Biochemist: The target is a protein-tyrosine-phosphatase from Lentisphaera.

Target sequence: MMNILFVCNANSCRSPMAAAFFNHLCTQNKITGVAAVSAGTQAEEGAPASQLAVALMANLGVVIENHISRRVTAEMVSDCEAIFCMEKAQLNELTKDFPEAKEKARLLLTLLDSKLGVEDPVGGDDEMYQQCFLNMMPALAELSDRIIRSR

Starting binder: EELEAFFKNPDNRKEFLRLFVEVYLLLREYPRNGMSEDEFEKRLIEIFKEHPELEEFFQEYLEENPDSDDGPEVAKQYLQKFFRAYFEARQRQ

In silico complex, binder last:
Amino acid sequence: MMNILFVCNANSCRSPMAAAFFNHLCTQNKITGVAAVSAGTQAEEGAPASQLAVALMANLGVVIENHISRRVTAEMVSDCEAIFCMEKAQLNELTKDFPEAKEKARLLLTLLDSKLGVEDPVGGDDEMYQQCFLNMMPALAELSDRIIRSR
Amino acid sequence: EELEAFFKNPDNRKEFLRLFVEVYLLLREYPRNGMSEDEFEKRLIEIFKEHPELEEFFQEYLEENPDSDDGPEVAKQYLQKFFRAYFEARQRQ
């Protein structure tokens, strides 16, 4: 099983959406042996996903309503093959706290040859959450394509 | 203009988001899987069946651009035009 870890700050919107949508792409493309999970560098353990993220994903046929926020652990870093951070702040914090992550972690949007981060939509309306997802979706599609090509 | 008015309704914007994601993913799949243009158009039609009002705009777009026989390029241009109208409608509210 190839495990991919998506990391944001709170693990309540960006990384749960990324992981769930990526897993959705894997199902649609019949990619087996790959699973994505998510965590946050500053997550409140046990917190639910943002209601706006849940609604957005449901509109796309993707379920995250049962998501439980989790802080990044050394076990998560050890068990995954790749880590995608939403912003530089999480990448820097992650690699500082877990040196093993230096070999595995990068910014999500580098999949699109971009140095930009994915801005936190928290505090915004549903349109801001939609834009956040739209900024991530091409990178998630690219990742699934790379996995397909590697096989 | 009619497109921008259509997108002033948030429900229509959510509907377009679903369509956009579906068509975007199809456009990525098309060149990699050896899919014929006929198969691409068939799947595009299947996607639009779930989005009847947006399908009407797509058919209108096809009538205004009758010279195109490149289905993937037409779909790409359609998405670009409609996403621009979507974004402009969103900003004016």

Structural biologist: All structures and binding effects here are computed estimates, and only experiments could confirm them.

Biochemist: Suppose K14E+L17T+R32Q were introduced into the binder. What would happen to its binding?

Structural biologist: It would likely weaken greatly, with no reliable pose predicted. In the starting design, our parent sequence for now, all three sit on helix 2. K14 makes a backbone hydrogen bond with target N59, L17 rests against target L60, Q130 and L134, and R32 forms a salt bridge with target D145. Threonine is less hydrophobic and glutamine is uncharged, so several losses may combine.

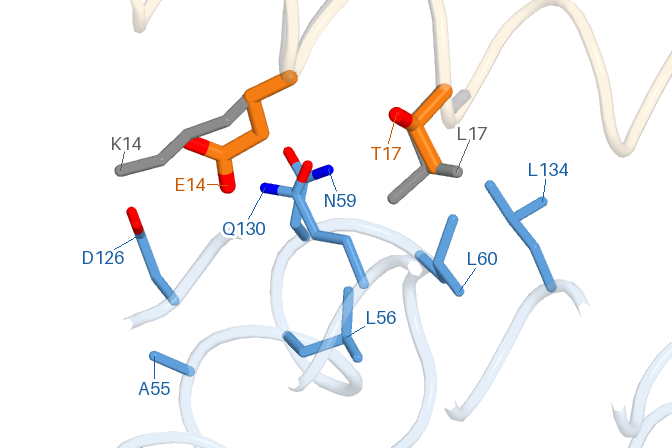
L17T and K14E overlaid on the parent pose near target N59, L60 and L134, with old side chains gray, new ones orange and target residues blue. In every panel, a dashed line is a polar contact in that particular model; only those that persist from model to model count as bonds in the text.

Biochemist: Characterise the binding outcome of R13L+R28K+R90H.

Structural biologist: Severely impaired predicted binding, without a dependable pose. The parent's R13 and R90 pair with target E127, and R28 with target E142 and D145. Lysine keeps its charge, but leucine and largely neutral histidine may leave E127 without a partner.

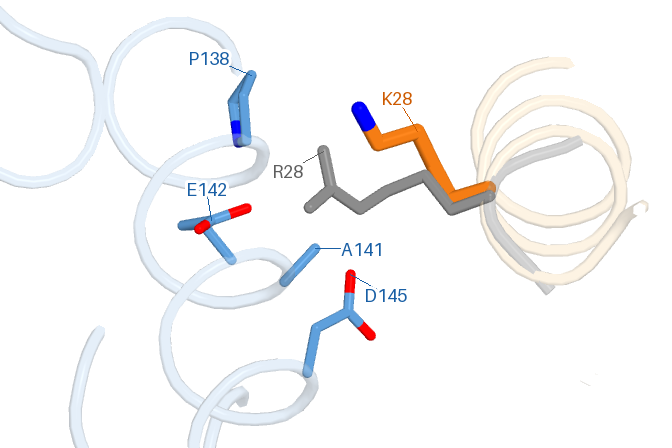
R28K overlaid on the parent pose near target A141, E142 and D145.

Biochemist: Is L17D+Y24K+R32K harmful or helpful to the complex?

Structural biologist: Very harmful in the prediction, which finds no convincing arrangement. Binder L17 meets target leucines, and Y24 covers target M137 and P138. Burying charges against those nonpolar surfaces is probably costly.

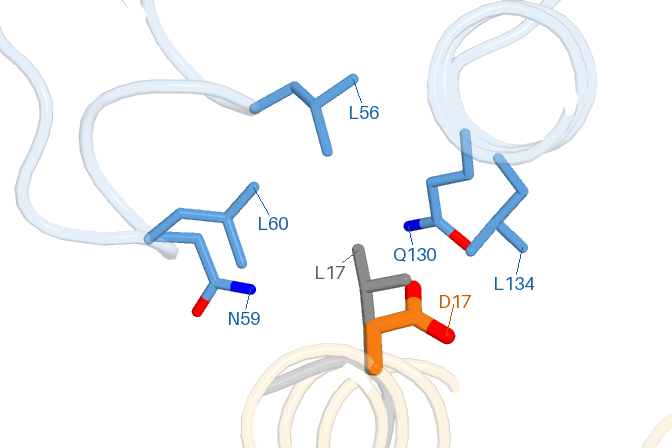
L17D overlaid on the parent pose near target L60, Q130 and L134.

Biochemist: What would happen with L17I+F20M+R32V?

Structural biologist: Binding would probably weaken. Isoleucine keeps L17's partners, but F20 lies against target L134 and M137, whereas methionine only grazes L134. Valine loses R32's bridge to target D145. The binder shifts, gaining some contacts but losing R28's bridge to target E142 and the hydrogen bond from Y86 to target Q130.

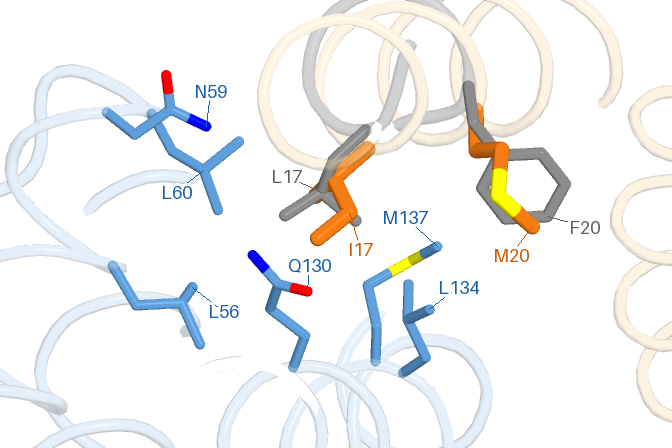
L17I and F20M beside target L60, L134 and M137.

Biochemist: How would you characterise L17W+Y24W+R32A?

Structural biologist: Greatly impaired binding is expected, and the pose is uncertain. The tryptophans may be too bulky where L17 meets target L60 and L134 and Y24 meets target M137, while alanine cannot pair with target D145.

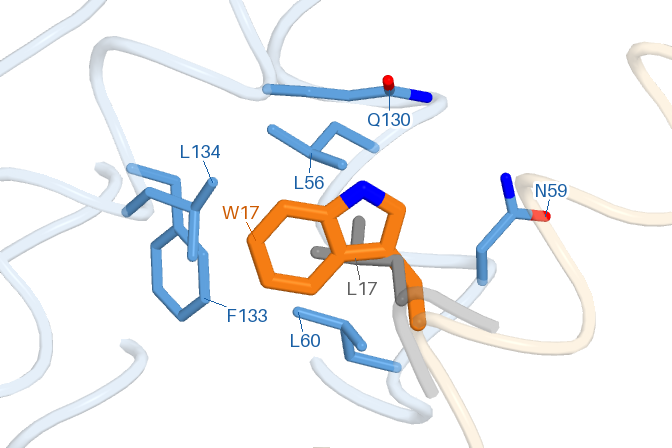
L17W beside target L60, F133 and L134.

Biochemist: Does L17V+R32H+R90V help or harm?

Structural biologist: It is predicted to harm badly, leaving no trustworthy pose. It shortens a hydrophobic contact and removes the arginines facing target D145 and E127. The combined loss may be too much, but no single replacement can be blamed.

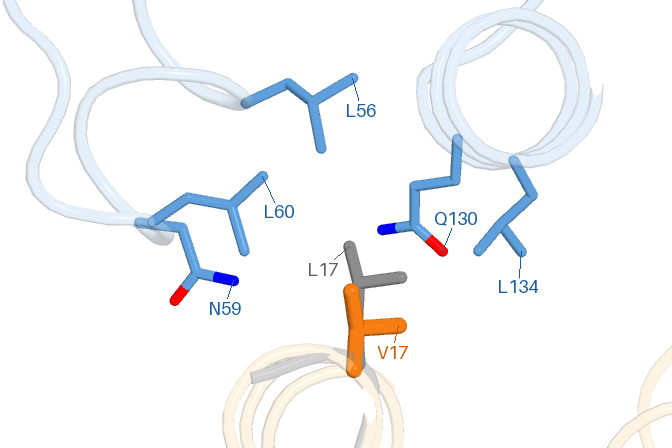
L17V overlaid on the parent pose near target L60, Q130 and L134.

Biochemist: Suppose the binder carried R18Q+Y24W+R90Q.

Structural biologist: Binding would likely fall sharply, and no clear pose emerges. The parent's R18 hydrogen-bonds to target N59, and R90, on helix 5, to target E127 and Q131. Glutamines can still hydrogen-bond but reach less far, and tryptophan may fit poorly over target M137 and P138.

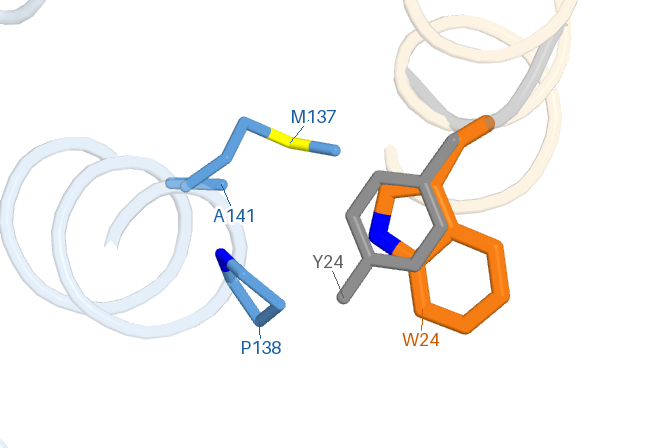
Y24W overlaid on the parent pose near target M137, P138 and A141.

Biochemist: Characterise the outcome of K14W+L17V+A75V.

Structural biologist: Much poorer predicted binding, with the placement unresolved. Tryptophan adds bulk near target N59, and valine shortens binder position 17. A75 has no lasting target contact, so enlarging it might disturb the binder's own fold.

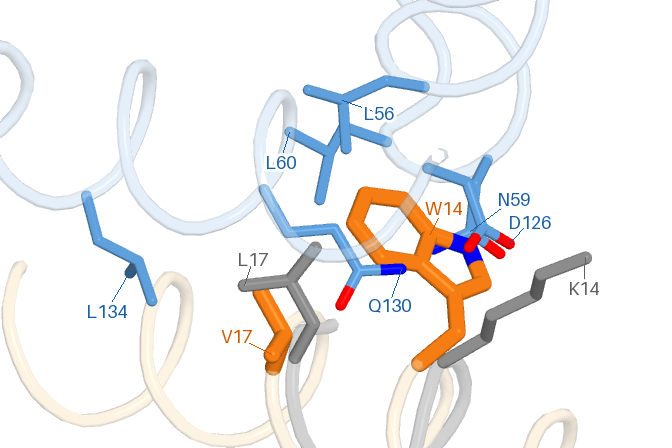
L17V and K14W overlaid on the parent pose near target N59, L60 and L134.

Biochemist: Is K14D+F83K+R90V harmful or helpful?

Structural biologist: Helpful, by prediction, and this candidate becomes the parent sequence. D14 only brushes target N59, and K83, like the phenylalanine before it, hardly reaches target L134. V90 still leans on target E127 but gives up arginine's salt bridge and hydrogen bonds; R13 loses its bridge too. Meanwhile binder F16 gains contact with target L134, and V21 with target L60. Better nonpolar packing may outweigh the polar losses, and R90 is evidently dispensable here.

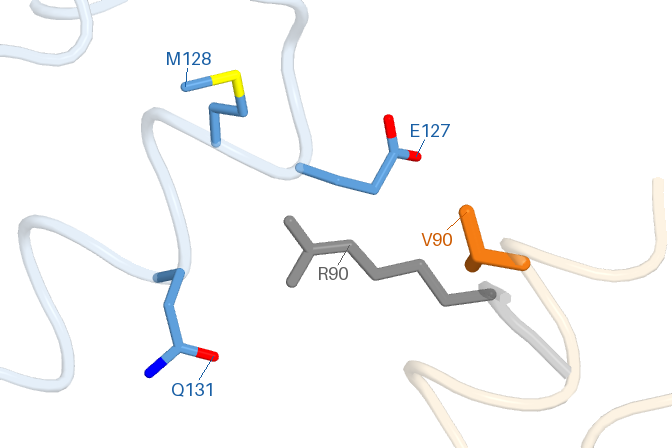
R90V beside target E127, M128 and Q131.

Biochemist: What if N33Y+D69K+F87D were added?

Structural biologist: Binding would likely improve, so these replacements are carried forward too. Y33 lightly touches target N29 and I148, where asparagine made no steady contact, and loop position 69 stays off the target. D87 gives up phenylalanine's packing against target E127, Q131 and L134. Binder L17 regains target Q130 and Y86 hydrogen-bonds to target E127, though F16 leaves target L134. The binder may settle more comfortably, but the contacts don't clearly explain the gain.

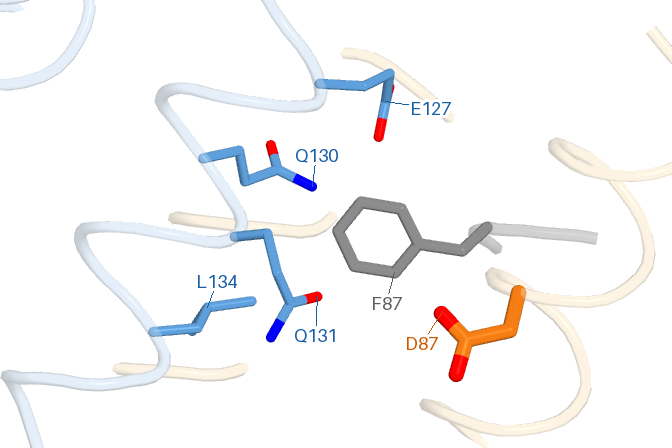
F87D beside target E127, Q131 and L134.

Biochemist: Characterise the binding outcome of R32H+M35L+G71L.

Structural biologist: Strongly impaired in the model. R32 in this parent hydrogen-bonds to target N29, bridges to D145 and lies along I148; histidine merely rests against target R149. Binder positions 35 and 71 stay off the target. Losing arginine's reach and charge is a plausible cause, though replacing glycine could also strain the fold.

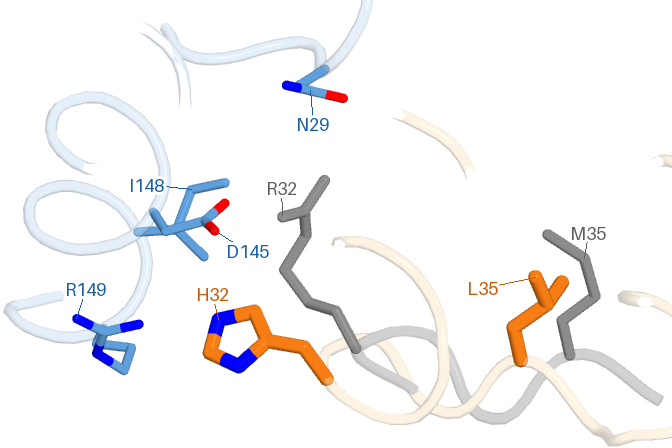
R32H and M35L, with target N29, D145, I148 and R149.

Biochemist: Would P10K+F16M+L17V hurt or help?

Structural biologist: It is expected to hurt considerably. L17 now nestles among target L56, L60, Q130, F133 and L134, and valine keeps only Q130 and L134. Methionine loses F16's contact with target Q130, and K10 adds just a glancing touch on target E127. Thinning neighbouring contacts together may be the problem.

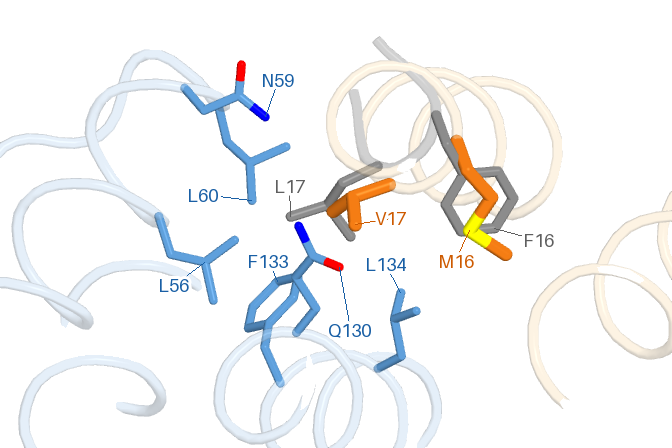
L17V and F16M beside target L60, Q130, F133 and L134.

Biochemist: Suppose we introduced L17V+R28K+Q91A.

Structural biologist: Probably little change at all, and the parent sequence stays. Valine loses target L56 and F133 but here holds L60. Lysine keeps the bridge to target E142 while losing D145, and binder position 91 stays off the interface. New polar contacts, including R13 with target E127 and R18 with target N59, may compensate. So L17V and R28K are tolerable in this setting.

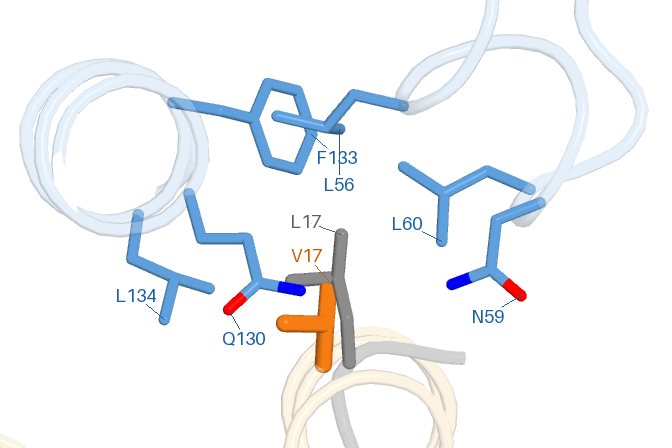
L17V beside target L56, L60, F133 and L134.

Biochemist: How would you characterise F16Y+F20P+V90A?

Structural biologist: Heavily impaired predicted binding, with no credible pose. The parent's F16 touches target Q130, and V90 touches target E127. Proline is the likeliest culprit, since it removes F20's ring from target L134 and M137 and tends to break helices.

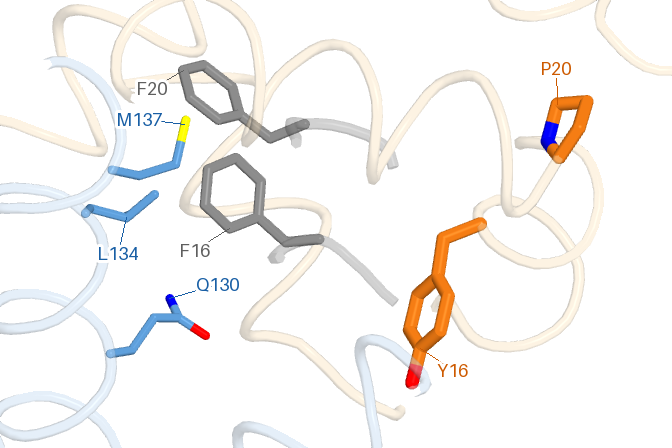
F16Y and F20P overlaid on the parent pose near target Q130, L134 and M137.

Biochemist: Is L17M+R28W+E29L harmful or helpful?

Structural biologist: Very harmful, the prediction says. Methionine loses leucine's contacts with target L56 and L60, and binder L29 only skims target N29. Tryptophan spreads over target A141, S144, D145 and I148 and hydrogen-bonds to A141's backbone, but R28's salt bridges vanish. Extra surface seems a poor exchange for charge beside these acids.

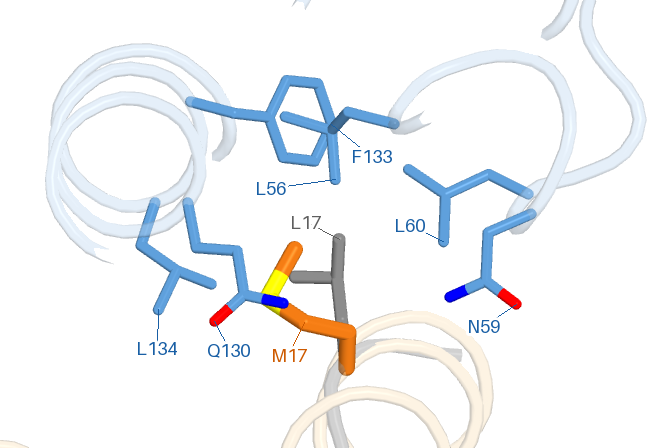
L17M beside target L56, L60, F133 and L134.

Biochemist: What would R28V+E29D+R32Q do?

Structural biologist: Binding would probably weaken greatly. Valine scarcely reaches target A141, and binder D29 scarcely reaches target N29. Glutamine hydrogen-bonds to target D145 and keeps touching I148, but both arginines' salt bridges are gone, likely leaving target E142 and D145 poorly compensated.

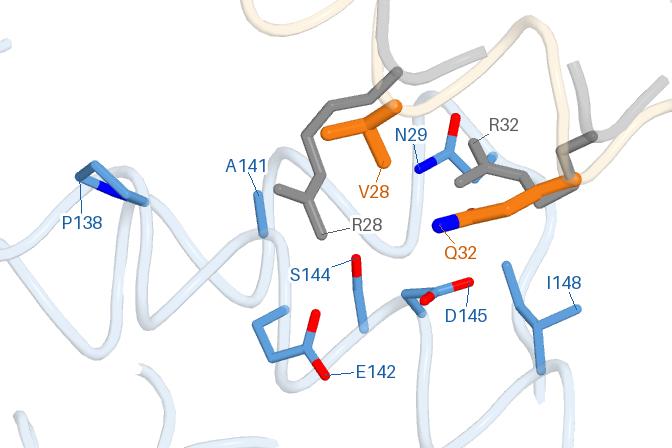
R32Q and R28V beside target A141, E142, D145 and I148.

Biochemist: Characterise the outcome of F16H+V21Y+R32Y.

Structural biologist: Severely impaired binding is predicted, without a reliable pose. Binder V21 fits against target F21 and L60, where tyrosine may be too large. Histidine also alters the contact with target Q130, and Y32 cannot form a salt bridge with target D145.

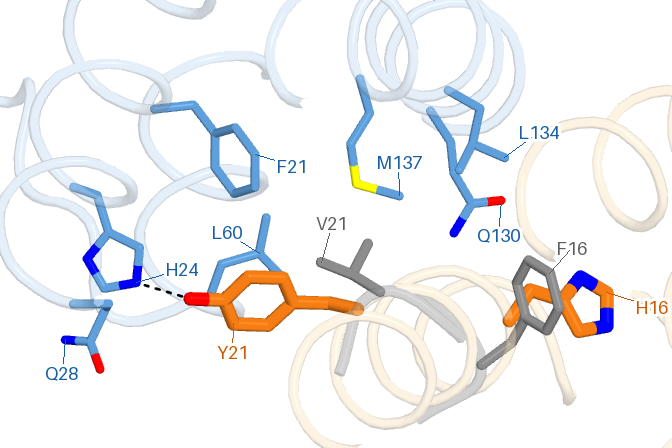
V21Y and F16H beside target F21, L60, Q130 and L134.

Biochemist: Which design comes out best overall?

Structural biologist: The one carrying K14D+F83K+R90V and N33Y+D69K+F87D. It has a confidently modelled interface and is predicted to bind far better than the start.

Final binder: EELEAFFKNPDNRDEFLRLFVEVYLLLREYPRYGMSEDEFEKRLIEIFKEHPELEEFFQEYLEENPDSKDGPEVAKQYLQKFKRAYDEAVQRQ

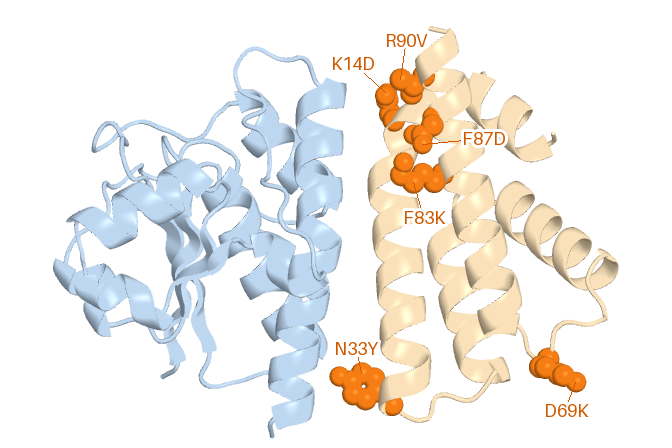
The whole final complex, with the target pale blue, the binder pale orange and side chains that differ from the start as orange spheres.

Biochemist: What does this target want from a binder?

Structural biologist: The predictions favor an intact helix 2 with a closely fitted hydrophobic face. That means leucine at 17 among target L56, L60, F133 and L134, aromatic F20 and Y24 over target L134, M137 and P138, compact V21 against target F21 and L60, and binder L25 against target L25. F16 adds contact with target Q130.

They also favor positive side chains at 28 and 32, facing target E142 and D145. Lysine can serve at 28, while every candidate replacing R32 fares worse. On helix 5, Y86 hydrogen-bonds to target E127 and Q130, and valine suffices at 90.

They disfavor charges or oversized rings on the hydrophobic face, proline within helix 2 and removing the positive charges opposite target E142 and D145. Because the replacements always come in groups, each preference for a single position remains an inference.